Designing a minibinder against a YadA C-terminal domain-containing protein

Target, a YadA C-terminal domain-containing protein from unclassified Aliivibrio: HIALSANQNTVNNADLISSNSDAVDKNTADIQQNTNDIKDLRSDFKEMGKRVDGTAAMGMATSSLFQPYGIGKANVTVGLGNYNGANAVAFGSGIRIDEHVALRANVAYVDSTNDTGFGVGASYEW

Starting binder: SELEEKAEAVERTGKEVNEQLEKVKRILKELKEADEEDKEEIYAELLAAWGKLIEKMLNSAKAMVEYMKVAN

All structures and binding effects described here were predicted by computation, not measured in a laboratory.

1. The first candidate carried S60Y in the binder's second helix, where Ser60 lay against Phe91 on a target strand. The modelled interaction got weaker, and the starting binder remained the parent sequence. No reliable bound arrangement emerged. Aromatic rings often pair well, but a space that suited serine may have been too tight for tyrosine.

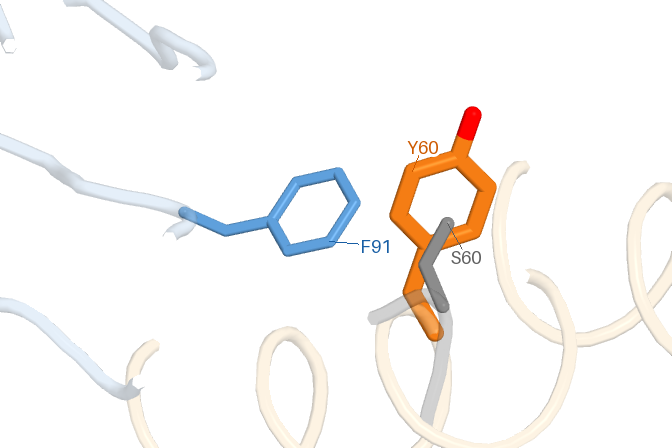
S60Y beside target Phe91, with the old side chain in gray, the new one in orange and target residues in blue. These views use one predicted model apiece and draw its polar contacts as dashes; the text counts only contacts that most of the models share.

2. E8K/S60H reversed the charge of binder Glu8, a first-helix residue with no consistent target contact, and put another ring where Ser60 met target Phe91. The result was a weaker modelled interaction and an uncertain placement. Crowding at position 60 was plausible, although the two mutations could not be separated.

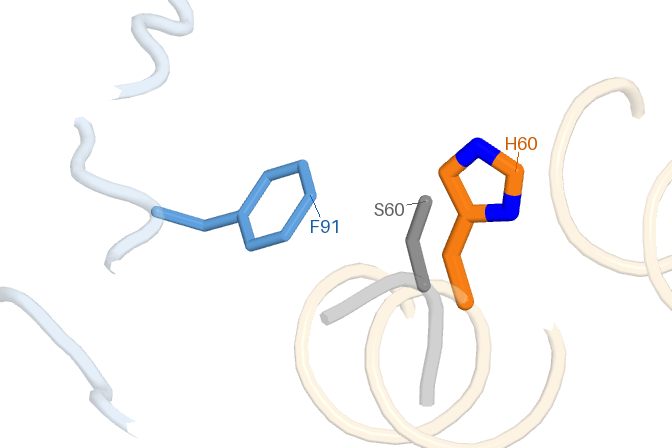
S60H next to target Phe91.

3. A61I enlarged the neighbouring binder residue, Ala61, which also rested on target Phe91. The modelled interaction weakened, with no dependable binding geometry. Isoleucine's branched side chain probably kept the helix from lying close to the strands.

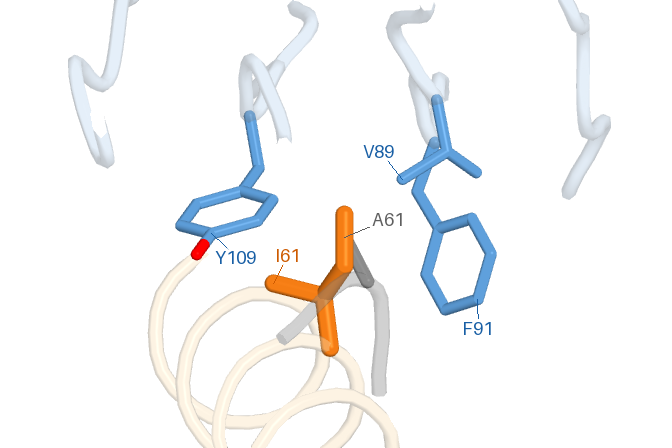
A61I with target Val89, Phe91 and Tyr109.

4. M57Y/K62S altered two second-helix residues: Met57 spread across target Val76, Phe91, Gly92 and Ser93, while Lys62 leaned on target Tyr109. This pair weakened the modelled interaction and left the binder's position unresolved. A rigid tyrosine may have fitted less well than flexible methionine, or serine may have been too short to reach Tyr109.

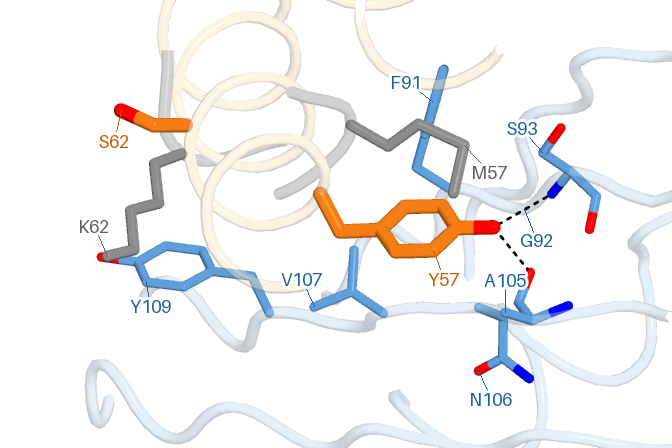
M57Y/K62S among target residues including Phe91, Gly92, Ser93 and Tyr109.

5. In L31K/K69E, the residues replaced were binder Leu31, which grazed target Ile97, and Lys69, which touched target Asp111 and hydrogen-bonded to Asn114. The modelled interaction came out weaker, and the complex was poorly defined. Glutamate near Asp111 would bring like charges together, though the new lysine could also have contributed.

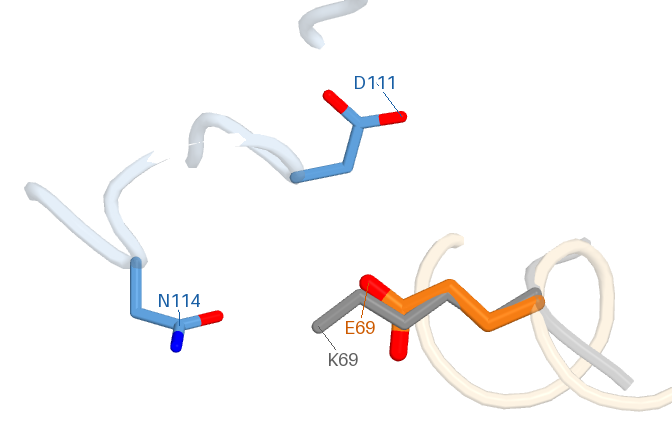
K69E overlaid on the parent's bound position, with target Asp111 and Asn114.

6. N18D introduced a negative charge in the first helix, where binder Asn18 had no consistent contact with the target. The modelled interaction became much stronger, and this candidate became the parent sequence. Asp18 made no lasting target contact either, so contacts did not explain the gain. An effect on the binder's own fold was one possibility.

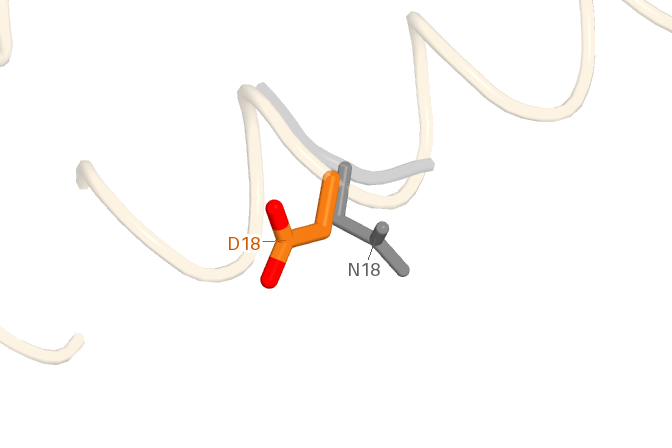
N18D, with no target residue near enough to draw.

7. V17E/E66V replaced binder Val17, which sat against target Val76, and Glu66, which brushed target Tyr109 and Asn114. The modelled interaction was weaker than the parent's. Glu17 met Phe91 instead of Val76, and Val66 had no regular partner. Elsewhere, binder Leu28 reached target Ala74, and Lys69 hydrogen-bonded to the backbone of target Asp111. These additions may have been outweighed by the cost of placing a charge on a hydrophobic patch, though V17E was not tested alone.

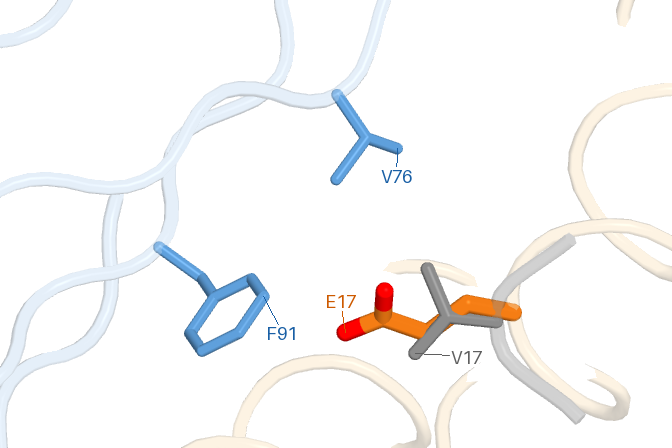
V17E near target Val76 and Phe91.

8. E8A trimmed binder Glu8, which had no regular partner on the target. The modelled interaction was essentially unchanged, and the parent sequence was kept. Alanine also stayed clear of the target, suggesting that the glutamate contributed little.

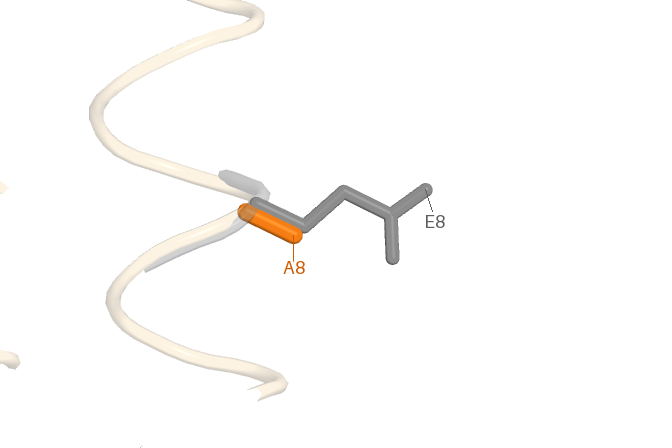
E8A, with no target residue within drawing range.

9. L21H/W50H changed one residue in each binder helix. Leu21 contacted target Ala74, Asn75 and Val76. Trp50 hydrogen-bonded to target Ser93 and covered it along with Ile95, Leu103, Arg104 and Ala105. The modelled interaction weakened sharply, and the binder could not be placed reliably. Histidine is more polar than either residue, so both patches probably lost hydrophobic cover.

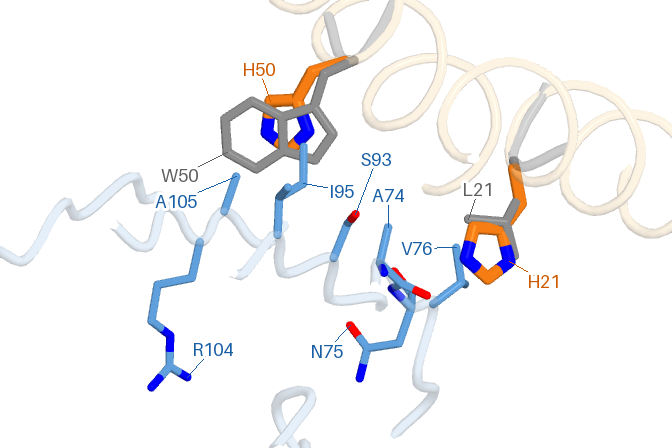
L21H/W50H overlaid on the parent's bound position, with target residues including Ala74, Val76, Ser93 and Ile95.

10. Y43K/W50I exchanged binder Tyr43, which lay on target Ile97, and Trp50, which spanned the patch around target Ser93. A much weaker modelled interaction followed, with no trustworthy arrangement. Isoleucine is hydrophobic but lacks tryptophan's broad ring and hydrogen-bond donor. That was a likely cause, although Y43K may have shared the blame.

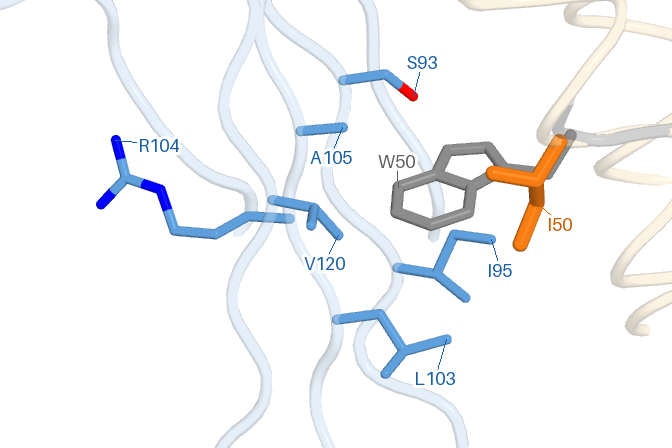
W50I overlaid on the parent's bound position, with target residues including Ser93, Ile95, Leu103 and Ala105.

11. W50M/K62M put methionine in place of binder Trp50, on the Ser93 patch, and Lys62, against target Tyr109. The modelled interaction got far weaker, and the binding geometry was unclear. Methionine can imitate lysine's hydrocarbon stem better than it can a flat double ring, which made position 50 the likelier, though unproven, cause.

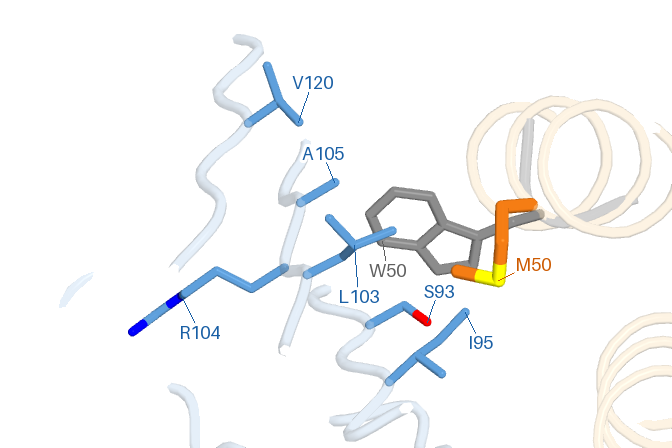
W50M overlaid on the parent's bound position, with target residues including Ser93, Ile95, Arg104 and Ala105.

12. G51I added a side chain to the second helix at binder Gly51, which made no consistent target contact. This weakened the modelled interaction greatly and gave no convincing complex. Lost contacts could not account for it. Isoleucine may have crowded the binder's own structure beside Trp50.

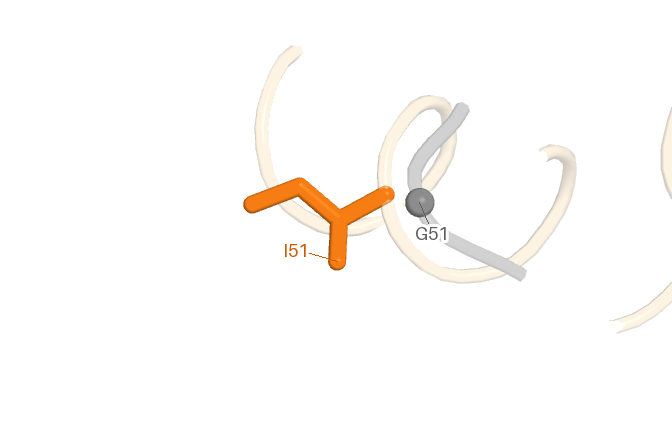
G51I, with no target residue close enough to show.

13. L58H replaced binder Leu58, which nestled against target Val107 and Thr116. The modelled interaction was much weaker, and the binder's placement became uncertain. A flat, polar ring was probably a poor match for the methyl groups of these two target residues.

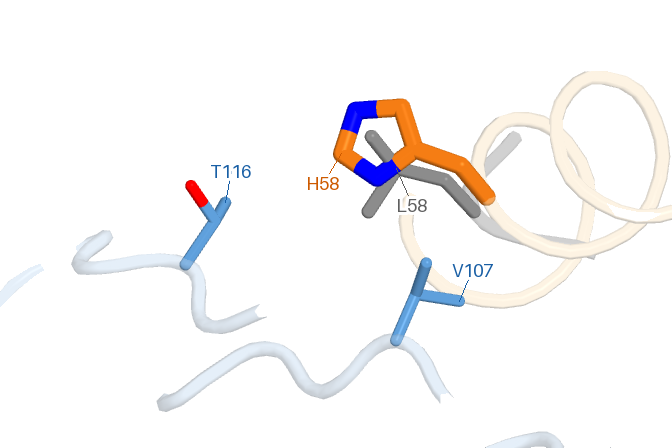
L58H facing target Val107 and Thr116.

14. L58V put a shorter hydrophobic residue where binder Leu58 met target Val107 and Thr116. Here too the modelled interaction weakened greatly, without a well-defined complex. Valine has less reach than leucine and favors helices less. Together with L58H, this suggested that the site needed leucine's shape as well as its nonpolar character.

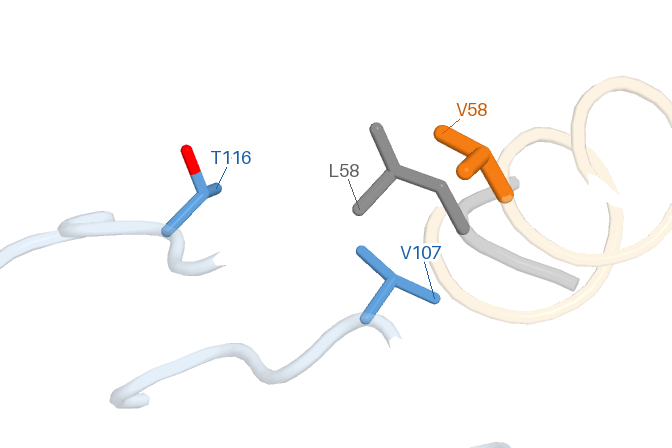
L58V facing target Val107 and Thr116.

15. S60F placed a purely hydrocarbon ring where binder Ser60 touched target Phe91. The modelled interaction became far weaker than that of the N18D parent sequence, and no clear arrangement was found. Tyrosine, histidine and phenylalanine had all appeared here in weaker candidates, pointing to bulk rather than polarity as the problem.

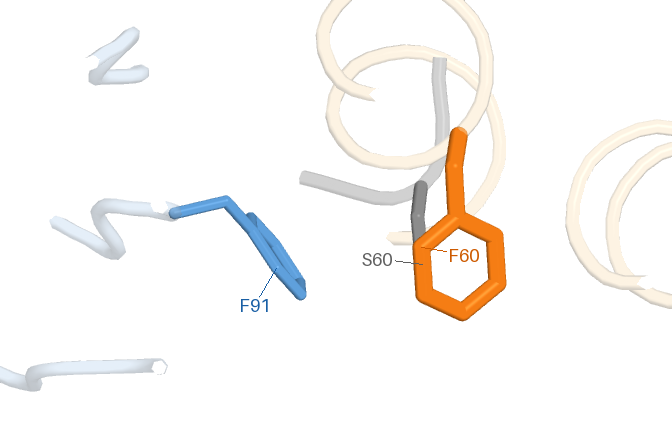
S60F next to target Phe91.

16. V17I lengthened binder Val17, which contacted target Val76, by one carbon. The modelled interaction got stronger, and the mutation joined N18D in the parent sequence. Ile17 kept Val76 and also reached Phe91, probably filling spare room between two hydrophobic side chains. Glu17 had reached Phe91 too, but carried a charge and gave up Val76.

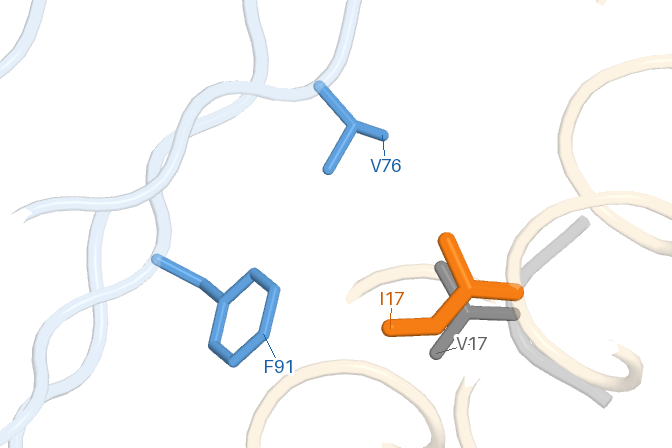
V17I with target Val76 and Phe91.

17. K25N/Y43R changed binder Lys25, which only skimmed target Ala74, and Tyr43, which rested on target Ile97. The modelled interaction strengthened, and both mutations entered the parent sequence. Asn25 lay against target Lys73 and hydrogen-bonded to the backbone of Ala74, while Arg43 hydrogen-bonded to the backbone of Ile97. Both appeared to satisfy exposed backbone groups, and removing a positive charge near Lys73 may have helped. Neither mutation could be credited alone.

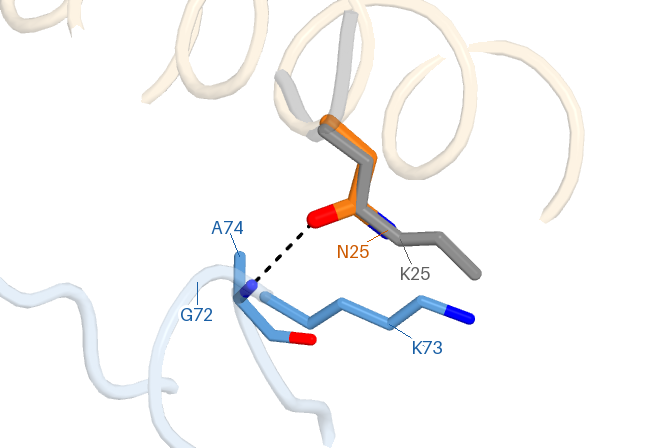
K25N beside target Gly72, Lys73 and Ala74.

18. L47I/W50Q replaced binder Leu47, in light contact with target Ile95 and Leu103, and Trp50, which covered both and hydrogen-bonded to target Ser93. The modelled interaction got much weaker, so the parent sequence stood. Gln50 kept the hydrogen bond but none of the packing, and Ile47 made no lasting contact. Binder Asn25 also lost target Lys73, and Leu58 lost target Val107. The hydrogen bond alone seemed unable to stand in for tryptophan's broad surface, though L47I may have added to the loss.

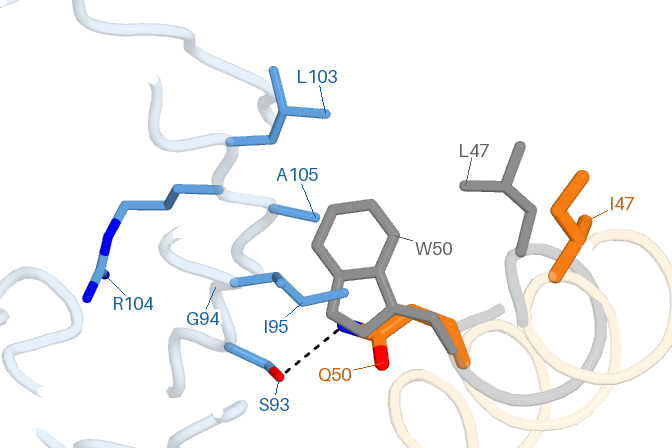
L47I/W50Q with target residues including Ser93, Ile95, Leu103 and Ala105.

The best design was candidate 17, carrying V17I/N18D/K25N/Y43R. Its interface was predicted with confidence, and its modelled interaction was much stronger than the starting binder's.

Final binder: SELEEKAEAVERTGKEIDEQLEKVNRILKELKEADEEDKEEIRAELLAAWGKLIEKMLNSAKAMVEYMKVAN

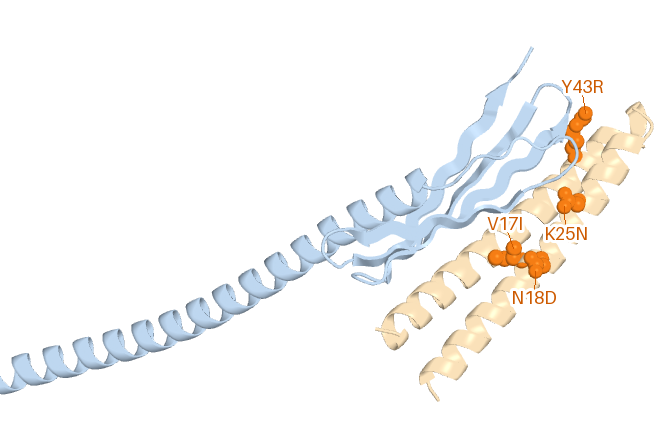
The final complex, with the target in pale blue, the binder in pale orange and side chains that differ from the start as orange spheres.

For this target, the predictions favored two helices covering a largely hydrophobic face of its strands. The binder's second helix carried most of the interface: Trp50 over target Ser93, Ile95, Leu103 and Ala105, flexible Met57 across Val76 and Phe91, and Leu58 against Val107 and Thr116. Every candidate lacking Trp50 had a much weaker modelled interaction, although each carried a second mutation. From the first helix, hydrophobic Ile17 and Leu21 covered target Val76.

Around the edges, the predictions favored hydrogen-bond donors: binder Asn25 and Arg43, tested together, for the target backbone at Ala74 and Ile97, and Lys69 near target Asp111 and Asn114. They also strongly favored binder Asp18, for reasons the contacts did not reveal. They disfavored bulk at binder positions 51, 60 and 61, where glycine, serine and alanine served better, and a shorter or polar residue at 58. Less certainly, because these came from paired mutations, they argued against histidine at 21, tyrosine at 57 and negative charge at 17 or 69.